# Fitting a nanobody to an MPN domain

How does a binder cover a greasy patch of β-strands while also accommodating the arginines, histidine and exposed loop backbone around it? That is the problem posed by this site on an MPN domain-containing protein from Sphingomonadaceae. All structures and outcomes here are computed predictions, not measurements.

Target: MADVETLRVIHIDAAGGVIAVEDYPGNASAVALPLRRVIGDALRLDTRGLILSHNHPGGDPQPSAADRAATSLLARVAAALGIRVHDHLIRGGGRCVSFRQLGLL

Starting nanobody: DVQLQESGGGSVQAGGSLTLSCTASGLDFSFNIMGWYRQAPGKERELIATIIGDGTANYKDSVQGRFIITRDNTGDNTKSTVTLQMNRLKPEDTAVYYCNTFDLWRLRSTWGQGTRVTVSS

This is the structural model for those sequences.
Amino acid sequence: MADVETLRVIHIDAAGGVIAVEDYPGNASAVALPLRRVIGDALRLDTRGLILSHNHPGGDPQPSAADRAATSLLARVAAALGIRVHDHLIRGGGRCVSFRQLGLL
Amino acid sequence: DVQLQESGGGSVQAGGSLTLSCTASGLDFSFNIMGWYRQAPGKERELIATIIGDGTANYKDSVQGRFIITRDNTGDNTKSTVTLQMNRLKPEDTAVYYCNTFDLWRLRSTWGQGTRVTVSS
Repeated sequence: MADVETLRVIHIDAAGGVIAVEDYPGNASAVALPLRRVIGDALRLDTRGLILSHNHPGGDPQPSAADRAATSLLARVAAALGIRVHDHLIRGGGRCVSFRQLGLL
Repeated sequence: DVQLQESGGGSVQAGGSLTLSCTASGLDFSFNIMGWYRQAPGKERELIATIIGDGTANYKDSVQGRFIITRDNTGDNTKSTVTLQMNRLKPEDTAVYYCNTFDLWRLRSTWGQGTRVTVSS
């Protein structure tokens, strides 16, 4: 079984209500966030905020350099469109970390 | 399991203020959205304010500028106190107010029992 990371994107409206949850399966060779799809879905839904999460099948929930770079890019693009990326949460090995708590957003 | 306890409801004259409190325990609240809903007689429950793990507060238009949601977490985010300061209250704010937490992993809400707010004209 390949180690496949799945990105979950939670869309929230102006009052902070959850309006959609989208899962974007990755593949073993891809490290990039599907920026165009995430932004496209956000615009269709009139999303005002995003919360990201994904799993590390290898068990270490610490963000990779690729996780950090992709999240930073998404947050900058989203901000230009009036959409805040509130956090990126990573689960691995029964543990969980937050980009915000780590100072990475 | 999450335990939620609301307090602070009561009766007040129009133009007055009340502060609601919700103490939450039983999981790591950095992974939850905390919020306040209200239900007026004969109406559906509506979301009025949330606070997200990054501290961002969001409000329904009808309460924007009058209500302030804040959050204080303790115990490495295993306890949370969420406060709703309600200013310039109107009779249409009369409702039962519910604290809510939405678990971002399980996609599940937990609700408090509610606290009644009555605003007299």

Numbering is sequential along each chain and follows no antibody scheme. Each trial mutates the reference, the best binder so far, beginning with the starting nanobody.

## Trial 1

With aspartate in place of Asn58 and phenylalanine in place of Leu107, the variant is predicted to bind far less tightly than the reference. Asn58, in CDR2, lies against target Ala15 and Gly16, and Leu107, in CDR3, against target Val21. The variant cannot be placed reliably, so its contacts are unknown.

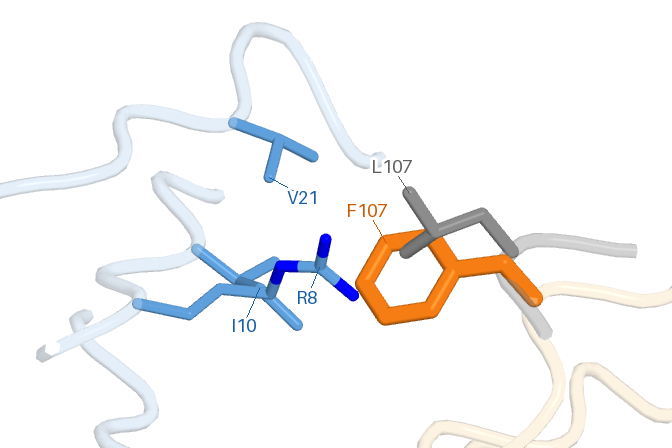
Phenylalanine in place of Leu107, overlaid on the reference pose near target Arg8, Ile10 and Val21 (old side chain gray, new orange, target blue). Each close-up shows one of several predicted models, with close polar atoms joined by dashes; some don't hold up in repeat predictions, and the text doesn't count them.

## Trial 2

Isoleucine in place of Thr50 and glycine in place of Asn58 lose heavily on predicted binding. Thr50, in CDR2, hydrogen-bonds to the backbone of target Ala15. Isoleucine lacks the hydroxyl and glycine may loosen the loop, but no dependable complex emerges to test either idea.

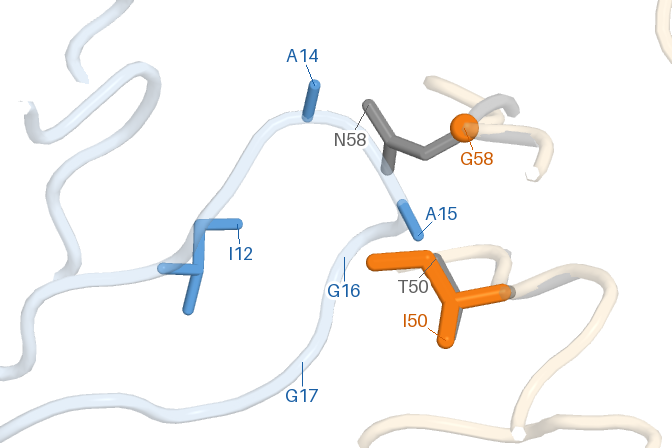
Isoleucine and glycine in place of Thr50 and Asn58, overlaid on the reference pose near target Ala15 and Gly16.

## Trial 3

Serine in place of Phe31 and aspartate in place of Trp105 greatly weaken the modelled association. The original rings, from CDR1 and CDR3, both cover target Leu89 and Cys96. The variant's position is uncertain, though small polar groups presumably suit this nonpolar patch poorly.

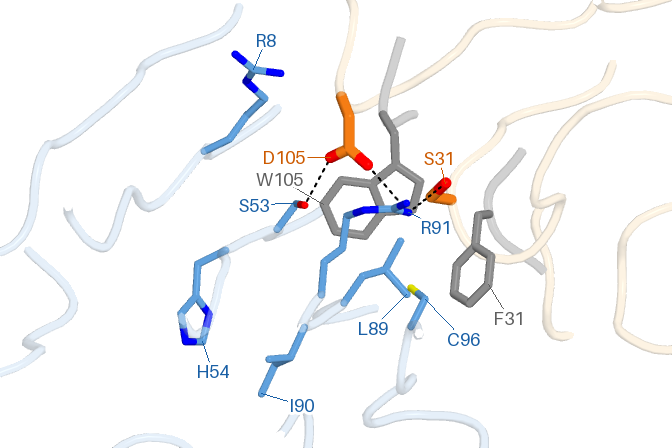
Serine and aspartate in place of Phe31 and Trp105, with target Leu89, Arg91 and Cys96.

## Trial 4

Asparagine in place of Phe31 and phenylalanine in place of Leu107 are expected to make binding much weaker. Asn31 only grazes target Leu89 and Cys96, while Phe107 trades target Val21 for Arg8 and Ile10. Lost nonpolar cover at 31 may contribute.

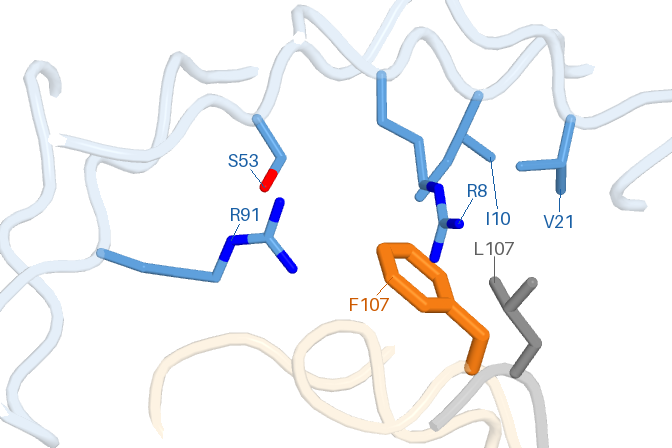
Phenylalanine in place of Leu107, with target Arg8, Ile10 and Val21.

## Trial 5

With arginine in place of Tyr59 and methionine in place of Leu107, the computed complex is less tight. Position 59 stays at the fringe of target Ala14 and Ala15. Met107 keeps target Val21 and adds Arg8 and Ile10, but binder Leu104 loses Ile10, so one side chain may be displacing another.

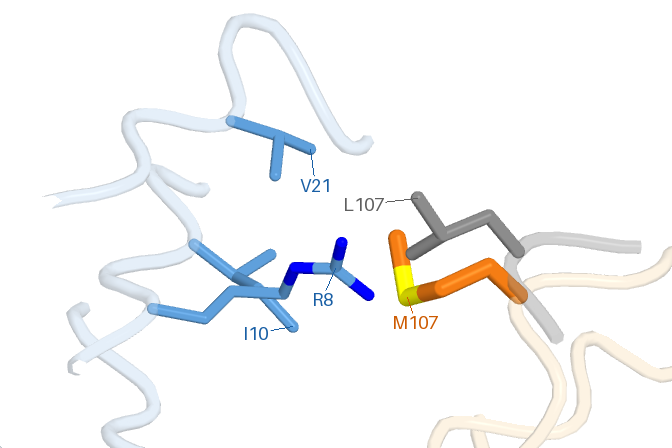
Methionine in place of Leu107, with target Arg8, Ile10 and Val21.

## Trial 6

Phenylalanine in place of Ile52, serine in place of Asp54 and tyrosine in place of Trp105 lose on predicted binding. In CDR2, Phe52 exchanges target Ile12 for Ile51, and Ser54 forfeits the salt bridge to target Arg84 and hydrogen bond to His86. The smaller ring at 105 leaves target Ser53, Leu89 and Cys96.

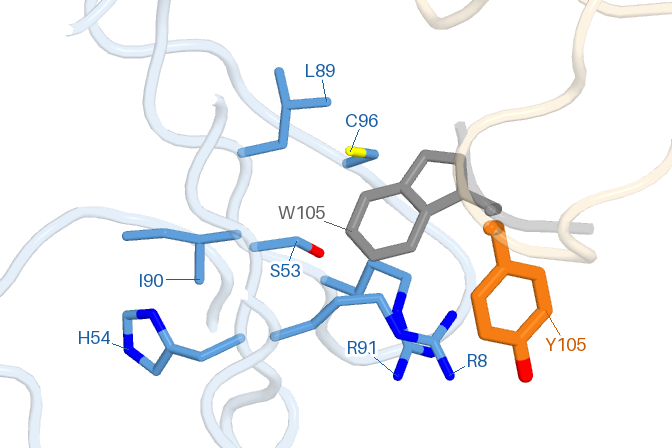
Tyrosine in place of Trp105, with target Arg8, Leu89, Arg91 and Cys96.

## Trial 7

Aspartate in place of Ser30, methionine in place of Phe31 and glutamine in place of Asp54 leave the modelled association about the same, and the reference stays. Met31, still nonpolar, covers target Leu89 and Cys96. Position 30 loses its hydrogen bond to target Gln101, and position 54 its bonds to target Arg84 and His86. New packing, Asp30 on target Cys96 and Gln54 on target Gln101, may compensate.

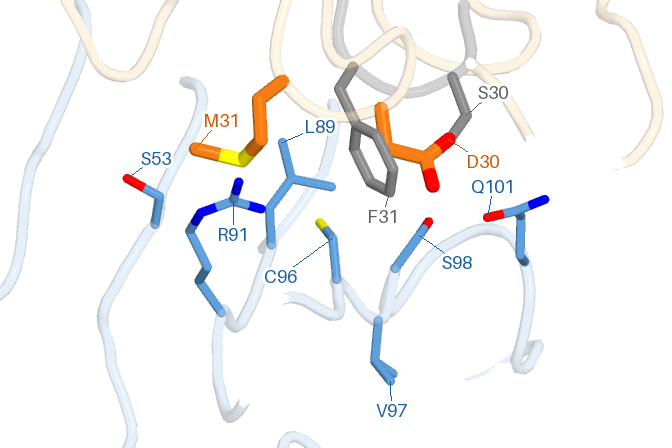
Aspartate and methionine in place of Ser30 and Phe31, with target Leu89, Cys96 and Gln101.

## Trial 8

Lysine in place of Thr50 and aspartate in place of Asn58 are expected to weaken binding sharply. The neutral originals sit against the target's Ala15–Gly16 loop, where charges would probably be costly to bury. No trustworthy arrangement is found for the variant.

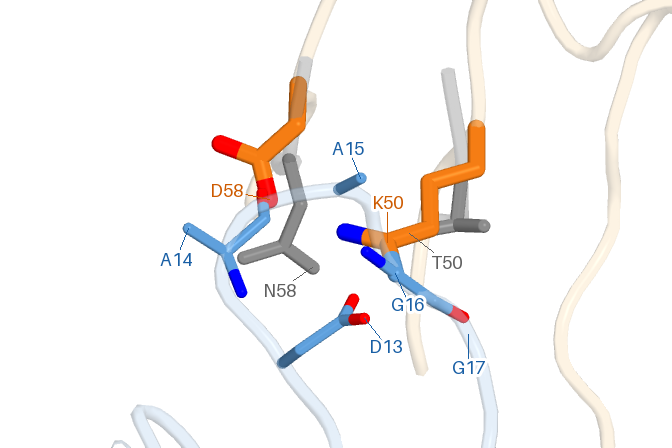
Lysine and aspartate in place of Thr50 and Asn58, with target Ala15 and Gly16.

## Trial 9

With asparagine in place of Ser30, alanine in place of Thr50 and leucine in place of Phe102, predicted binding is far less tight. Alanine cannot reproduce threonine's side-chain hydrogen bond, and leucine offers target Val18 less surface than the CDR3 ring. Without a settled structure, both explanations remain guesses.

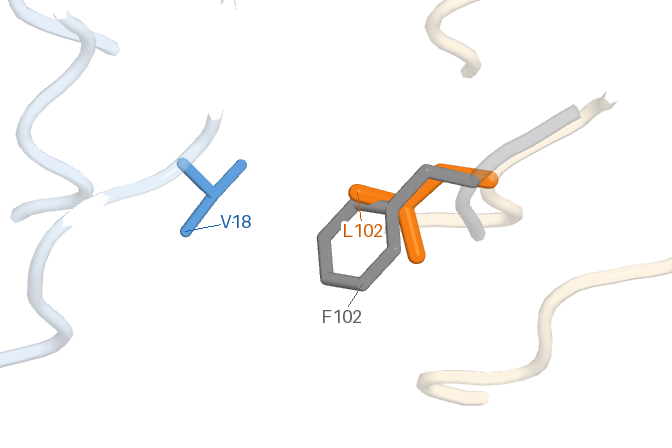
Leucine in place of Phe102, overlaid on the reference pose near target Val18.

## Trial 10

Isoleucine in place of Phe31 and threonine in place of Asn58 lose by a wide margin on computed binding. Thr58 still meets target Ala15 and Gly16, but Ile31 finds no lasting contact, and binder Ser30 and Thr50 lose their hydrogen bonds. Being nonpolar may not suffice at 31 without the shape to reach.

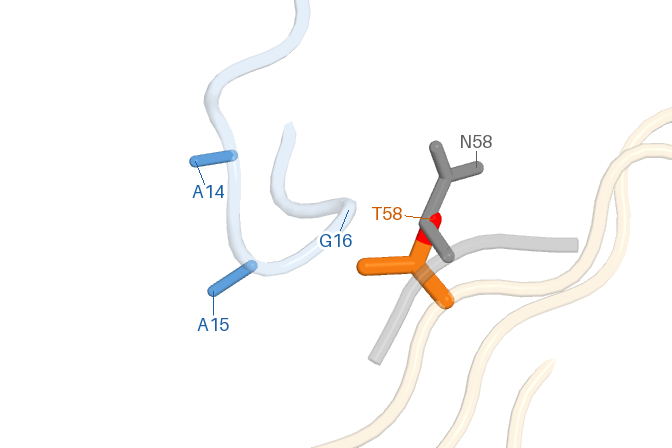
Threonine in place of Asn58, with target Ala14, Ala15 and Gly16.

## Trial 11

Serine in place of Ile52 and tyrosine in place of Trp105 severely weaken the predicted association. Ile52 rests on target Ile12 and His86, and Trp105 spans the patch around target Leu89. Both replacements shed nonpolar surface, a plausible cause, although the variant's placement is unresolved.

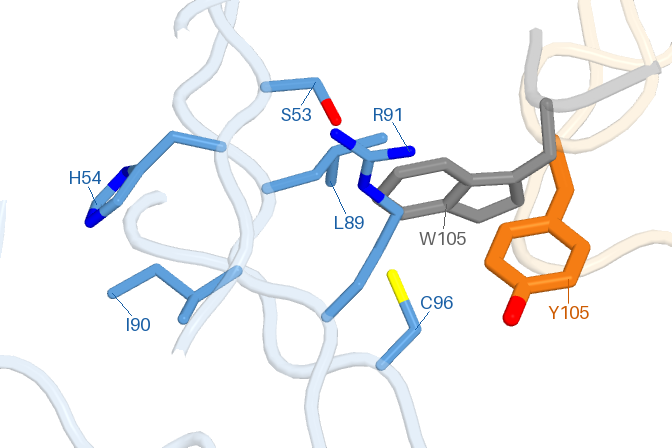
Tyrosine in place of Trp105, with target Leu89, Arg91 and Cys96.

## Trial 12

Phenylalanine in place of Ile52 and glutamine in place of Tyr59 are expected to make binding tighter, and both enter the reference. Phe52 keeps target Ile12 and His86 and adds Gly16 and Ile51, while binder Asn58 gains a hydrogen bond to the backbone of target Ala14. Gln59 remains peripheral. Fuller packing by the ring is a reasonable inference, but it is not isolated, and it did not rescue trial 6.

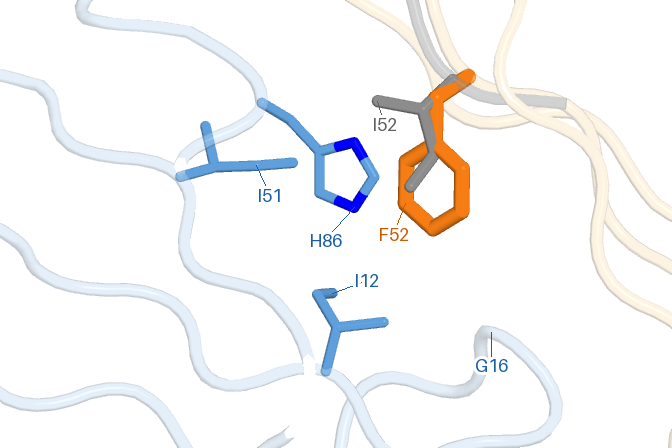
Phenylalanine in place of Ile52, with target Ile12, Gly16, Ile51 and His86.

## Trial 13

With isoleucine in place of Ser30, serine in place of Asn58 and isoleucine in place of Trp105, the variant is predicted to bind more tightly and becomes the reference. Ile30 now leans on target Gln101 without a hydrogen bond. Ile105 retains only target Arg91 and Cys96, and Ser58 only target Ala15. Meanwhile target Gly16 gains packing from framework Leu47 and a backbone hydrogen bond with binder Thr50. Perhaps the smaller serine lets that loop settle closer.

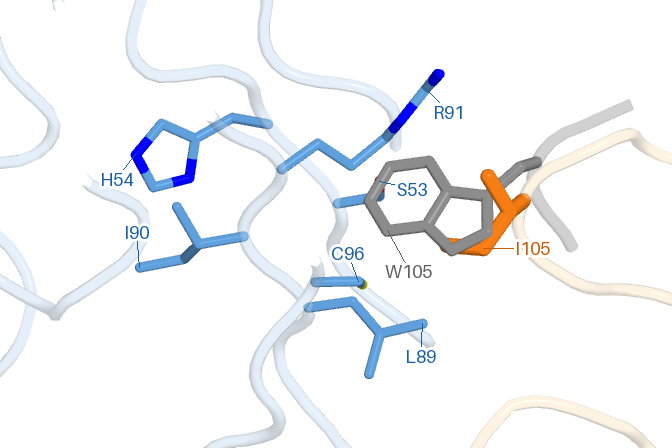
Isoleucine in place of Trp105, with target Leu89, Arg91 and Cys96.

## Trial 14

Proline in place of Phe52, arginine in place of Ser58 and isoleucine in place of Leu104 lose on modelled binding. Arg58 hydrogen-bonds to target His86 and the Arg48 backbone, and Ile104 adds target Ile10. However, Pro52 retains only target His86, and binder Leu47 and Thr50 give up their gains at target Gly16. These losses may outweigh the added contacts.

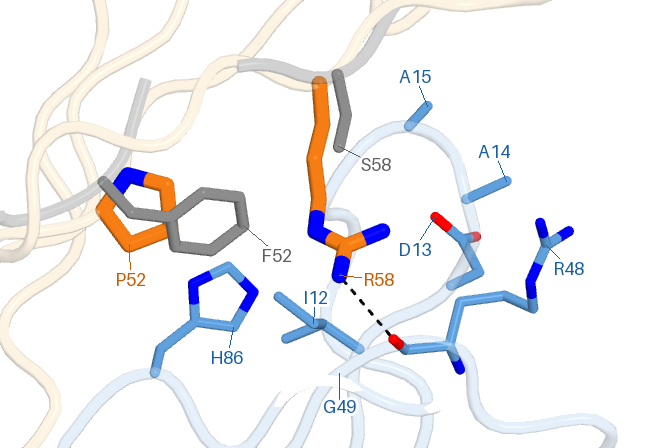
Proline and arginine in place of Phe52 and Ser58, with target Ile12, Arg48 and His86.

## Trial 15

Glutamine in place of Phe52, serine in place of Asp54 and leucine in place of Ser58 weaken the computed association. Gln52 leaves target Ile12 and Gly16 for Ile51, and Ser54 loses the salt bridge. Leu58 spreads onto target Gly16 and His86, yet binder Thr50 again loses its bond to Gly16, suggesting that bulk at 58 interferes.

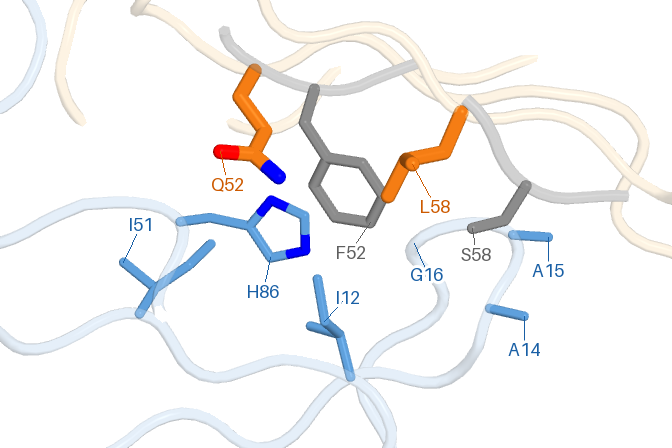
Glutamine and leucine in place of Phe52 and Ser58, with target Ile12, Gly16 and His86.

## Trial 16

Methionine in place of Phe31 and tryptophan in place of Leu107 are expected to make binding much weaker. Met31 preserves contact with target Leu89, Cys96 and Val97. Trp107 extends beyond target Arg8 to Ile10 and Val21, while binder Phe102 loses target Val18. Since methionine was tolerated in trial 7, suspicion falls on the bulky tryptophan.

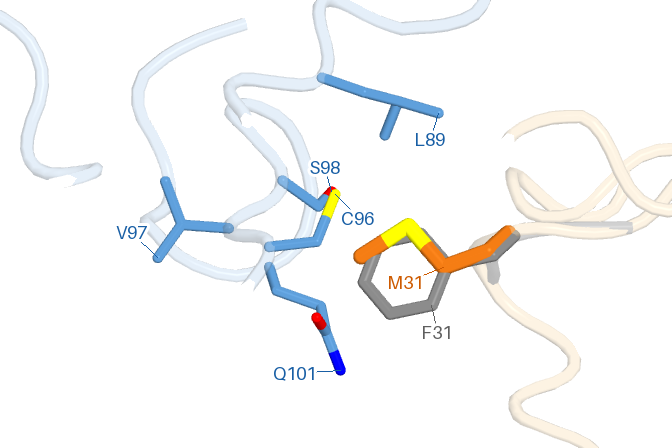
Methionine in place of Phe31, with target Leu89, Cys96 and Val97.

## Trial 17

With histidine in place of Thr56 and tyrosine in place of Ile105, the predicted complex is less tight. His56, in CDR2, touches target His86 but lacks threonine's hydrogen bond to it. Tyr105 gains a backbone hydrogen bond with target Arg8 but leaves Cys96. A new salt bridge from binder Asp54 to target Arg100 apparently cannot compensate.

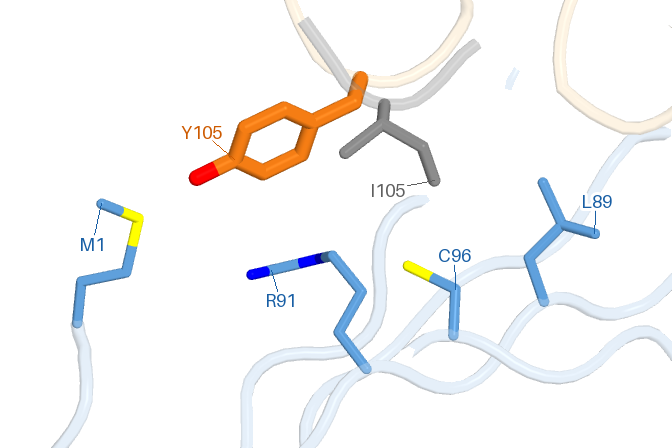
Tyrosine in place of Ile105, with target Leu89, Arg91 and Cys96.

## Trial 18

Threonine in place of Ser58 and leucine in place of Phe102 lose on predicted binding. Thr58 hydrogen-bonds to the backbone of target Ala15 and Gly16, but binder Leu47 loses Ala15, and Leu102 scarcely reaches target Val18. The lost packing may matter more than the polar gains.

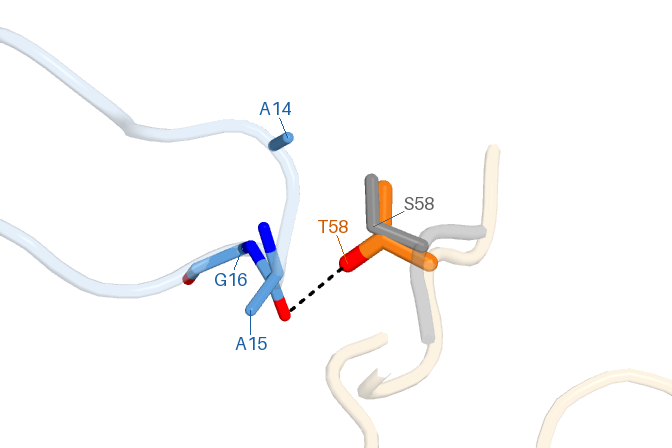
Threonine in place of Ser58, with target Ala14, Ala15 and Gly16.

## What this target wants

The best design by predicted binding comes from trial 13 and carries Ile30, Phe52, Ser58, Gln59 and Ile105.

Final nanobody: DVQLQESGGGSVQAGGSLTLSCTASGLDFIFNIMGWYRQAPGKERELIATIFGDGTASQKDSVQGRFIITRDNTGDNTKSTVTLQMNRLKPEDTAVYYCNTFDLIRLRSTWGQGTRVTVSS

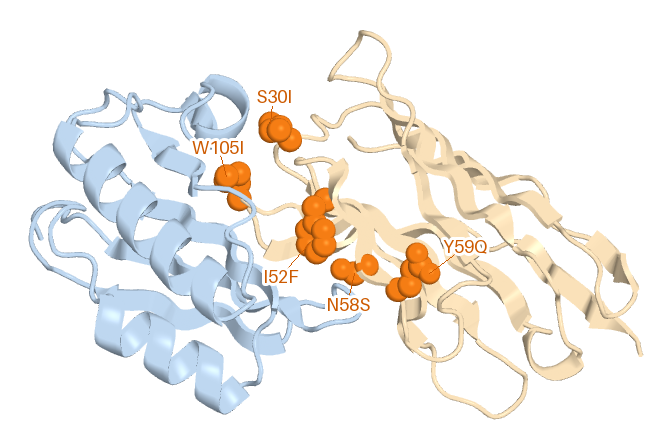
The final complex, with the target pale blue, the binder pale orange and side chains changed from the start as orange spheres.

Mutations always came in groups, so preferences at single positions are inferred. Over the target's strands, the predictions favor nonpolar binder side chains: phenylalanine, or possibly methionine, at 31 for target Leu89 and Cys96, phenylalanine at 52 for target Ile12 and His86, and isoleucine or tryptophan at 105 for target Arg91 and Cys96. Along the target's Ala15–Val18 loop, they favor threonine at 50, a small neutral residue such as serine at 58, and phenylalanine at 102. Binder Asp54 and Thr56 complement target Arg84 and His86, although the salt bridge appears replaceable.

The predictions disfavor designs that replace Thr50, put charge or bulk at 58, place small polar residues at 31 or 52, use tyrosine or aspartate at 105, or enlarge Leu107. They tend to reward added contacts only when neighboring residues keep their own.